# A nanobody on the helical face of an Hpt domain, mutation by mutation

The surface in question is a stretch of helices on an Hpt domain-containing protein from Oxynema, together with the start of the chain, which lies close by. It is a mixed surface: greasy side chains sit among lysine, arginine and several acidic residues, so a binder needs both hydrophobic contacts and well-placed charge. The binder is a nanobody that covers this surface with all three of its CDR loops.

Target sequence: MFDFERLEEISGGDLEFQREILEAFLEDSRETLVRVRQSWQSQDAGAIADGAHQIKGSSSNVGASSIQKIALELESQAKQGNLTDTLACIEGLEEQLDGVSLFIRERLSA

Starting nanobody: QVQLVESGGGLVQVGGSLRLSCVVSGSISTFYEMGWYRQAPGKRREMVADIITPTVIEYAGSVKGRFTISRDNAKKTSYLQMNNVKPEDTGVYYCRLSDIGDYWGQGTQVTVSS

Computed backbone of the complex, before any changes:
């Protein structure tokens, strides 16, 4: 799920700061993914690719490596105009973001 | 409580094949990643292959086309099929499972001999 070395690096070992970073990432990524799912419903491959690119970048910054890899695949498929498999990637991202929420709750809450 | 047990390591000749297995026991979430990592003497542990989702699979460039990762969800088992092995494939191979936790096996030695 995470590159823990990266996550430690950006938080400086401060779990409260790490929580704040991940909560901001979770909120932004969930909002973006809602737009991506709407774009999938309207078959707007360009908008899907743009949202996937945004999630890929933000997940890389916080060390959410699994989300980064799924977002990369979603971006690649959308850029090729292949919307058949993009729903599975969108659903995978939704599940992984739920996993981030669970991680925050179980590992970073006082 | 989550345990990973690797098997299938050993001595293999250059150009040969070997199949590694990793069995998971214990309670894990419904979504999890499984992967294989390796550590050669004097080197850092590196990713070999990783199943992120059923459709998103990653390989290190050095093993692409030679190694295949797979999993059997019913048996909670991951496999690494190693074909056309090279001396640089020598090392300790670790199974990894990642859900909200991060779990590693104890490792299994693979030695490629000429």

Residues are numbered straight along each chain, not by an antibody scheme. Structures and outcomes alike were computed, never measured, so the binding effects may be plausible but remain predictions.

## The starting contacts

In the starting model, CDR1 placed the binder's F31 against the target's Q96, while E33 hydrogen-bonded to S66, Q96 and the backbone of M1. In CDR2, D50 and E58 both formed salt bridges with K69, I52 sat against S66, K69 and I70, T53 touched I70, and V56 touched E73. In CDR3, the S98 side chain hydrogen-bonded to the backbone of M1, I100 lay against L102 and E106, and D102 met F4. This was the first template. Each variant below was built on the template of the moment and compared with it.

## Three loops and the S66/K69/I70 patch

The first variant combined F31W, T53K and I100V, one mutation in each CDR. Binding with this trio was predicted to worsen by a wide margin, so the template stayed as it was. The old side chains had touched Q96, I70, and L102 with E106, respectively. The model gave no dependable placement for the new ones, so there were no new contacts to compare. Lysine's charge may have been a poor match for greasy I70, but with three mutations at once the blame can't be assigned.

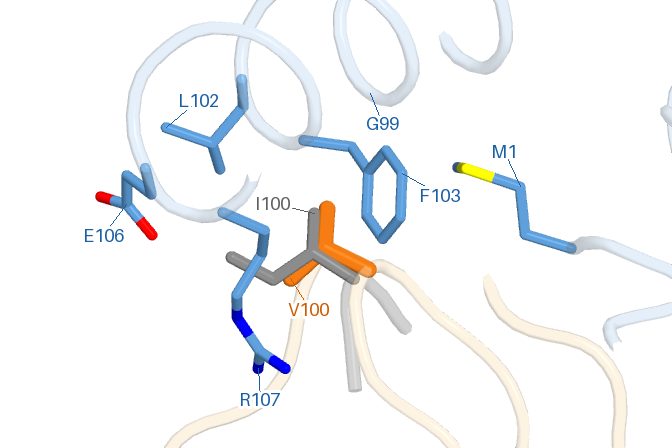
Close-up of I100V near the target's L102, F103 and E106, with the old side chain in gray, the new one in orange and the target's residues in blue. The close-ups each come from a single predicted structure, whose polar contacts are dashed; the text goes by what most predictions agree on, which may be fewer bonds.

Next came I52W, a single mutation in CDR2. The change was predicted to hurt binding badly, and the template was kept. I52 had rested on S66, K69 and I70, in the middle of the site. The model did not settle on a trustworthy position for W52. Tryptophan is much larger than isoleucine, so a likely reason is that this spot had no room for it.

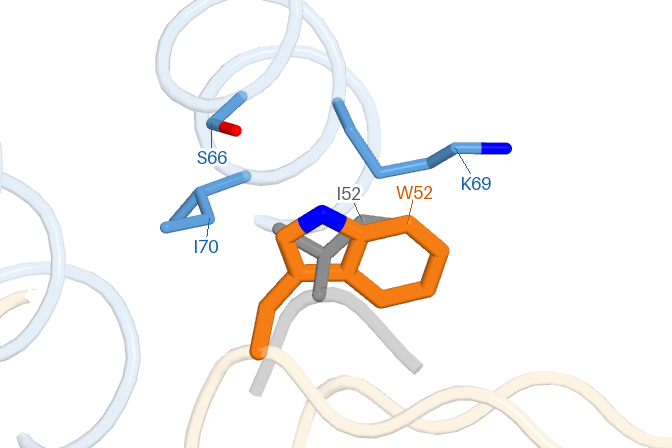
Close-up of I52W beside the target's S66, K69 and I70.

The same position was then taken the other way with I52G. Upon I52G, the complex with the target was predicted to form far less readily, and the template again stood. Glycine has no side chain to replace the isoleucine that had covered S66, K69 and I70, and the model found no reliable pose for it. The loss of hydrophobic contact is the probable cause.

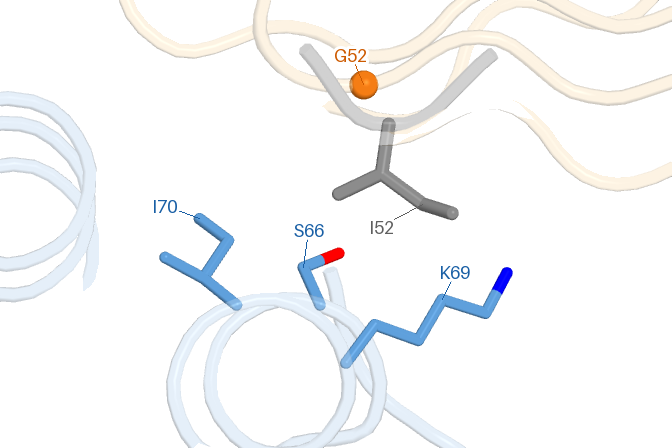
Close-up of I52G beside the target's S66, K69 and I70.

## L102, K69 and the M1 backbone

I100R put a long, positively charged side chain into CDR3. Once this variant was considered, binding was expected to decrease greatly relative to the template, which did not change. I100 had been lying against L102 and E106. Acidic E106 might seem to invite an arginine, yet no confident placement came out. One inference is that a charge beside greasy L102 cost more than E106 could repay.

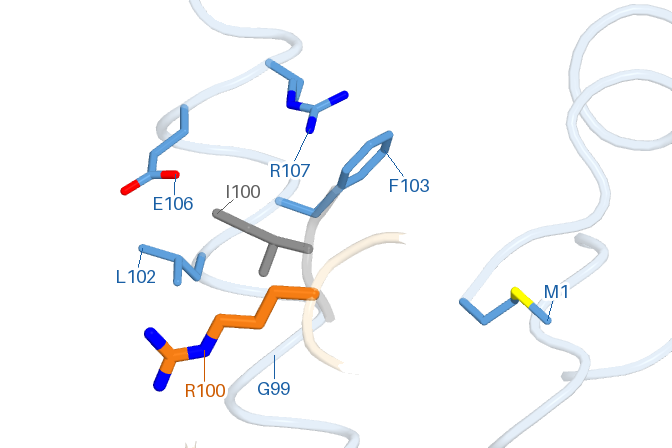
Close-up of I100R near the target's L102, F103 and E106.

The next variant joined I52L, D99A and I100M. Binding with I52L/D99A/I100M was predicted to worsen severely, and none of the three was kept. Two of them swapped one hydrophobic side chain for another, at the S66/K69/I70 patch and at L102/E106. The third removed a negative charge that had only brushed past M1. None of the new residues was placed with confidence, so the contacts don't explain the result or show which mutation mattered most.

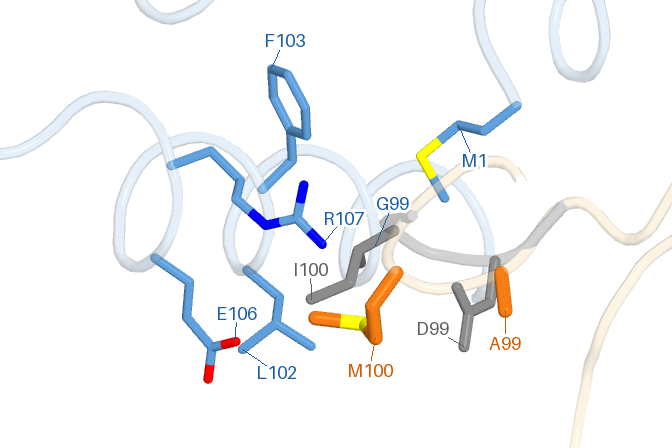
Close-up of I100M and D99A near the target's M1, L102 and E106, with the variant laid onto the earlier design's pose.

I52F returned to position 52 alone. The change was predicted to hurt binding, though less drastically than the tryptophan had, and the template held. F52 still covered S66, K69 and I70, so the damage appeared elsewhere: D50 lost its salt bridge with K69, E58 no longer lay against K69, and D102 let go of F4. T55 did pick up D85. The larger ring may have shifted the binder slightly, at the expense of its charged contacts.

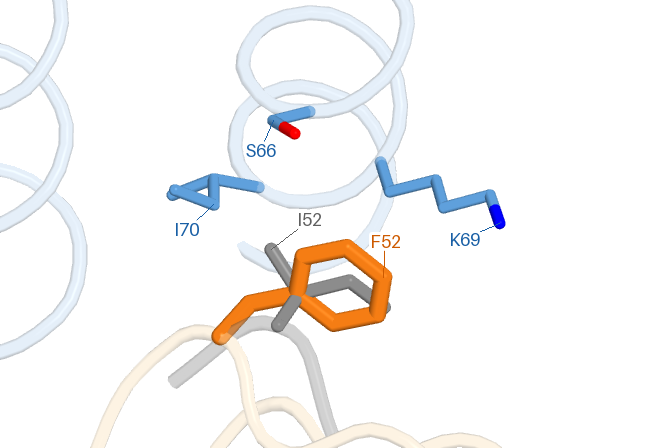
Close-up of I52F beside the target's S66, K69 and I70.

S98G changed a small polar residue in CDR3. Upon S98G, the complex was predicted to form less readily, so the serine remained. Its side chain had hydrogen-bonded to the backbone of M1. Glycine has no side chain with which to do that, which is a reasonable explanation, although G98 itself was not confidently placed.

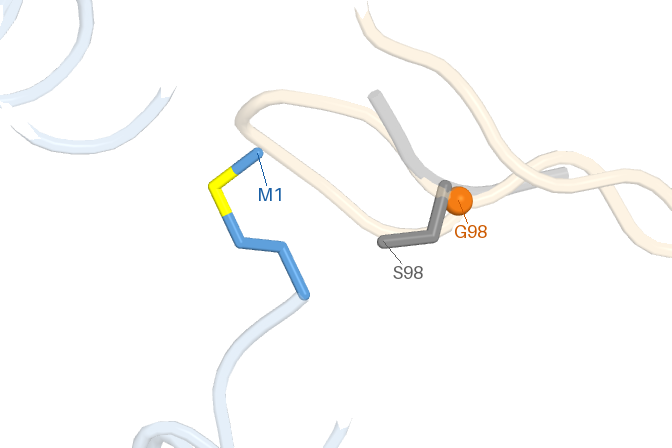
Close-up of S98G beside the target's M1.

## The C89 and D85 edge, and the L102 end

T53I replaced a small polar residue in CDR2 with a larger hydrophobic one. Once this variant was considered, binding was expected to increase relative to the template, and I53 was carried forward. T53 had touched I70, whereas I53 settled against C89. Around it, T55 gained D85 and V56 gained K69, while D50 lost its salt bridge with K69 and D102 lost F4. The likely benefit is a greasier side chain on a largely nonpolar patch, enough to outweigh those losses.

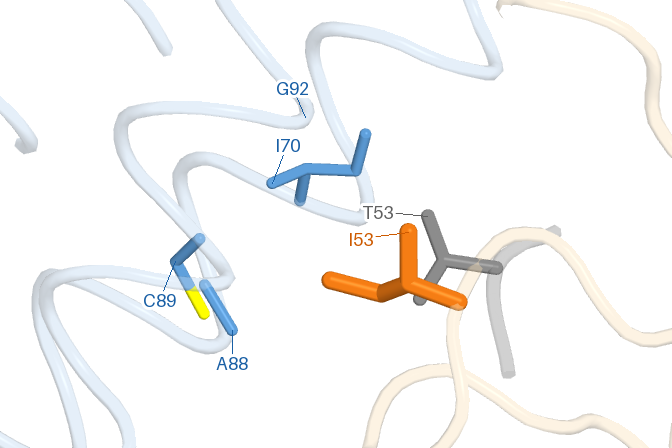
Close-up of T53I near the target's I70, A88 and C89.

On that new template came T55Q. Binding with T55Q was predicted to improve, and Q55 joined the template. T55 had rested on E73 and D85; Q55 kept D85 and exchanged E73 for A88. Glutamine is longer than threonine and still polar and uncharged, which may suit a spot shared by an acid and an alanine.

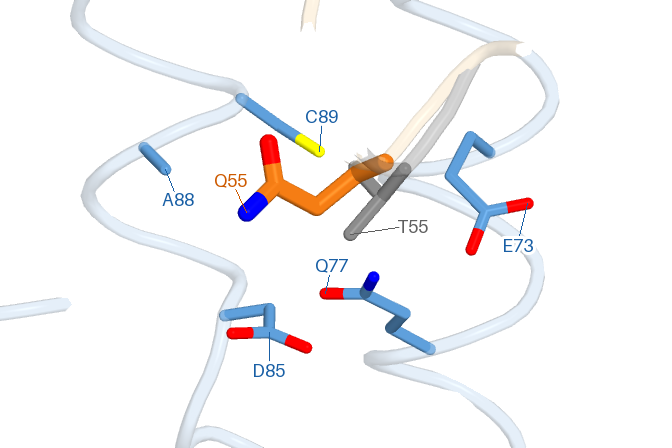
Close-up of T55Q near the target's E73, D85 and A88.

I100V was then tried by itself. The change was predicted to hurt binding, and I100 stayed. By this stage I100 touched L102, F103 and E106, and its backbone hydrogen-bonded to R107. V100 kept L102 and F103 but lost E106 and the bond to R107. Valine is one carbon shorter, so it probably filled this end of the site less well.

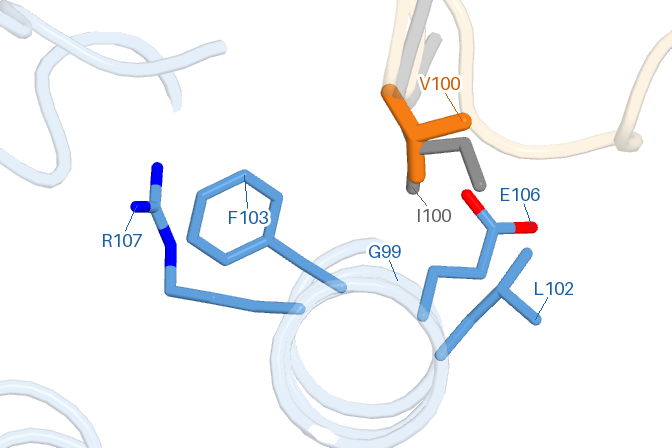
Close-up of I100V near the target's L102, F103, E106 and R107.

Q55V tested a hydrophobic residue where glutamine now sat. Upon Q55V, the complex was predicted to form less readily, and Q55 was retained. V55 still touched D85 but lost A88, while E58 gained contact with K69. A short, greasy side chain is a doubtful partner for acidic D85, which fits the result.

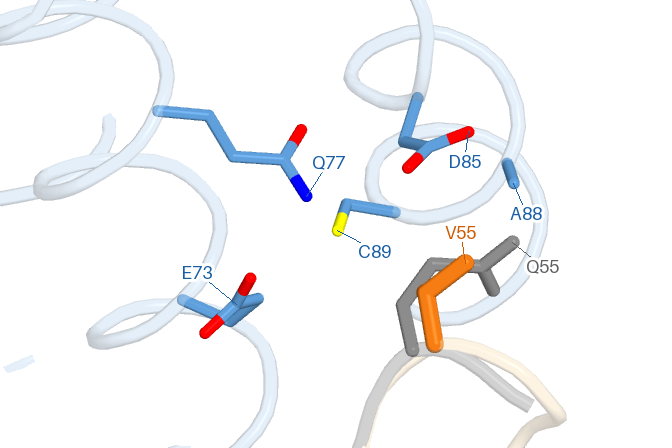
Close-up of Q55V near the target's E73, D85 and A88.

I53S, Q55T and D99N were combined in the next variant. Once I53S/Q55T/D99N was considered, binding was expected to decrease sharply relative to the template, and all three were dropped. S53 moved from C89 to I70, T55 traded D85 for C89 while keeping A88, and N99 stayed only loosely near M1, as D99 had been. E33 gained a hydrogen bond to Q96 and E58 gained contact with K69, but F31 lost L102. Less hydrophobic cover at position 53 is one plausible factor, but the three mutations can't be separated.

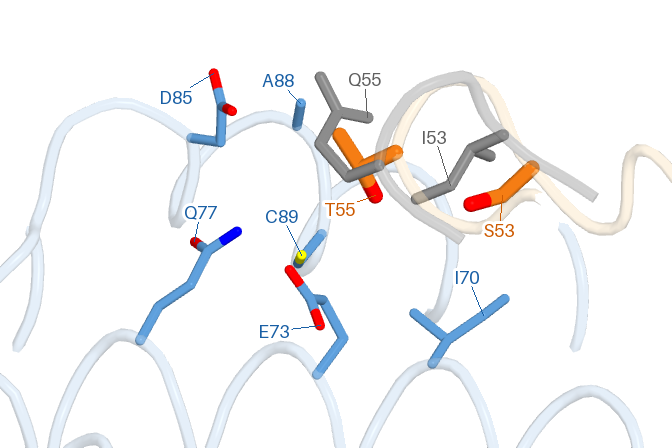
Close-up of Q55T and I53S near the target's I70, D85, A88 and C89.

## K69 and the start of the target chain

I52V trimmed the central CDR2 side chain by one carbon. Binding with I52V was predicted to improve, and V52 entered the template. It touched the same S66, K69 and I70 as before. The salt bridge to K69 passed from E58 to D50, a swap that doesn't clearly account for the gain. Perhaps a slightly slimmer hydrophobic residue simply fitted better here.

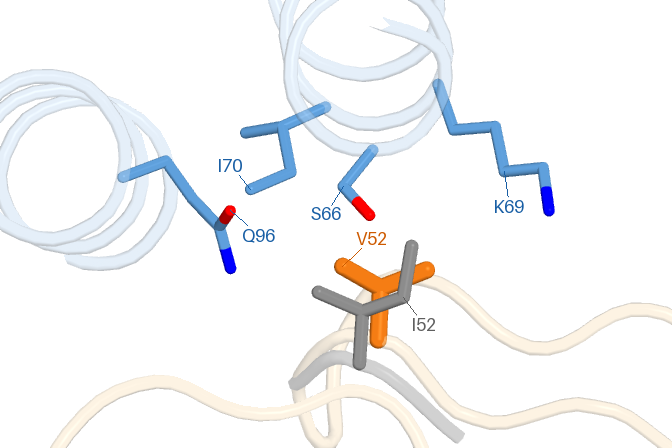
Close-up of I52V near the target's S66, K69, I70 and Q96.

The next variant carried Y32P, S98N and I100L. Together the changes were predicted to help binding, and all three were carried forward. Y32 had hardly met Q96, and P32 had no lasting contact. N98 was better connected than S98: its side chain hydrogen-bonded to the backbones of M1 and F2, and its own backbone bonded to that of M1. L100 kept L102 and F103, lost E106, and formed a backbone hydrogen bond to R107. F31 also gained a backbone bond to Q96, and D102 regained F4. Asparagine's larger polar side chain may have helped at M1 and F2, but the credit belongs to the trio.

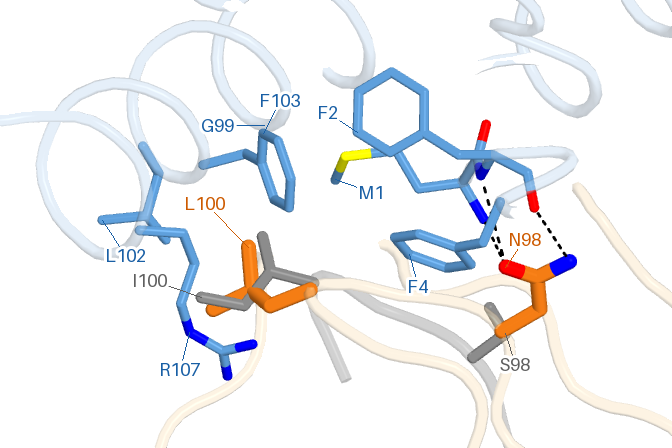
Close-up of I100L and S98N near the target's M1, F2, L102, F103 and R107.

## CDR1 and its neighbors

I28Y, F31L and V52N were introduced together. Upon I28Y/F31L/V52N, the complex was predicted to form less readily, so the template was unchanged. Position 28 had no steady contact before or after. L31 reached G92 and Q96 as well as E95, and kept its backbone bond to Q96. N52 hydrogen-bonded to the backbone of S66 and still touched I70, but lost K69. E33 gained contact with K69, and Q55 lost A88. Polar asparagine in a mainly hydrophobic role is a likely weak point, though the variant doesn't isolate it.

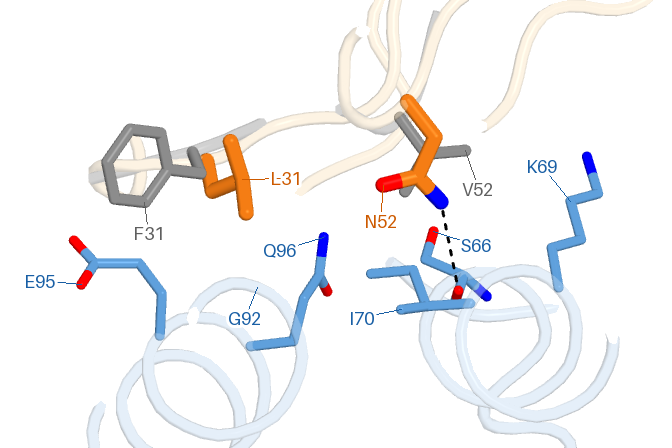
Close-up of V52N and F31L near the target's S66, K69, I70, E95 and Q96.

E33D, I53V and D99R made up the following variant. Once it was considered, binding was expected to decrease heavily relative to the template, and none of the three was adopted. E33 had been hydrogen-bonding to S66 and forming a salt bridge with K69, I53 had covered I70 and C89, and D99 had grazed M1, F2 and F4. No replacement was placed reliably. Aspartate is shorter than glutamate and may not have reached K69, but the two other mutations could equally be at fault.

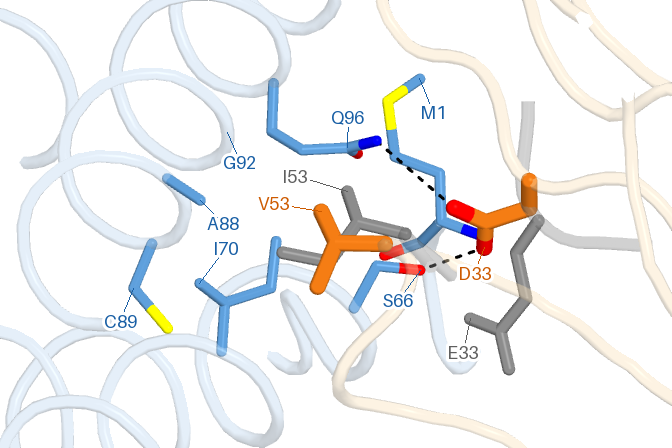
Close-up of E33D and I53V near the target's S66, I70, C89 and Q96.

The overall best was therefore the template holding Y32P, V52, I53, Q55, N98 and L100, predicted to bind far better than the starting nanobody.

Final nanobody: QVQLVESGGGLVQVGGSLRLSCVVSGSISTFPEMGWYRQAPGKRREMVADIVIPQVIEYAGSVKGRFTISRDNAKKTSYLQMNNVKPEDTGVYYCRLNDLGDYWGQGTQVTVSS

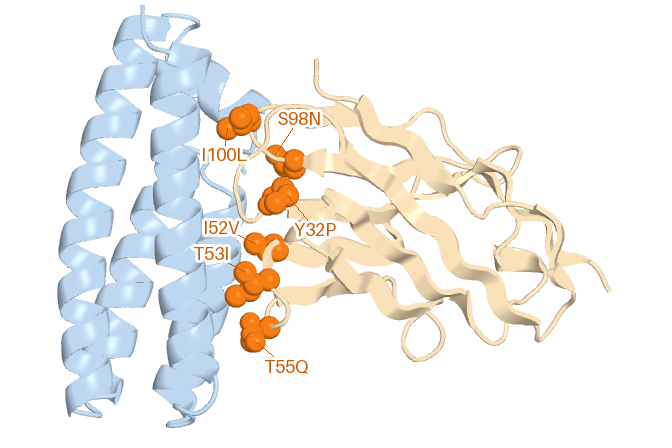
The whole final complex, with the target in pale blue, the binder in pale orange and the side chains that differ from the start as orange spheres.

## What this target wants from a binder

The predictions favor a compact hydrophobic residue at binder position 52, over the target's S66, K69 and I70. Valine did better than isoleucine, and phenylalanine, tryptophan and glycine each did worse on their own. Leucine and asparagine appeared only in losing combinations, so their own effects are less certain.

At position 53, isoleucine was favored over threonine, in keeping with its nonpolar neighbors I70 and C89. Serine, valine and lysine were tried only alongside other mutations. At position 55, near D85 and A88, a longer neutral polar side chain did best: glutamine beat both threonine and valine in single swaps.

In CDR3, position 98 calls for a side chain that can hydrogen-bond to the backbone at the start of the target. Serine beat glycine, and asparagine came in with a winning trio. Position 100 needs a sizable hydrophobic residue against L102 and F103. Isoleucine beat valine and arginine, while leucine arrived in that same trio, so its separate contribution is unknown.

Negative charge facing K69 looks worth keeping. E33 and D50 supplied it in the final model, though D50 was never mutated and E33 was changed only in company. F31, against E95 and Q96, is a similar case: tryptophan and leucine there both featured in losing combinations. D99 remains an open question, since every variant that altered it also altered something else.

The clearest things to avoid, on these predictions, are bulky aromatics or glycine at 52, glycine at 98, and a positive charge at 100.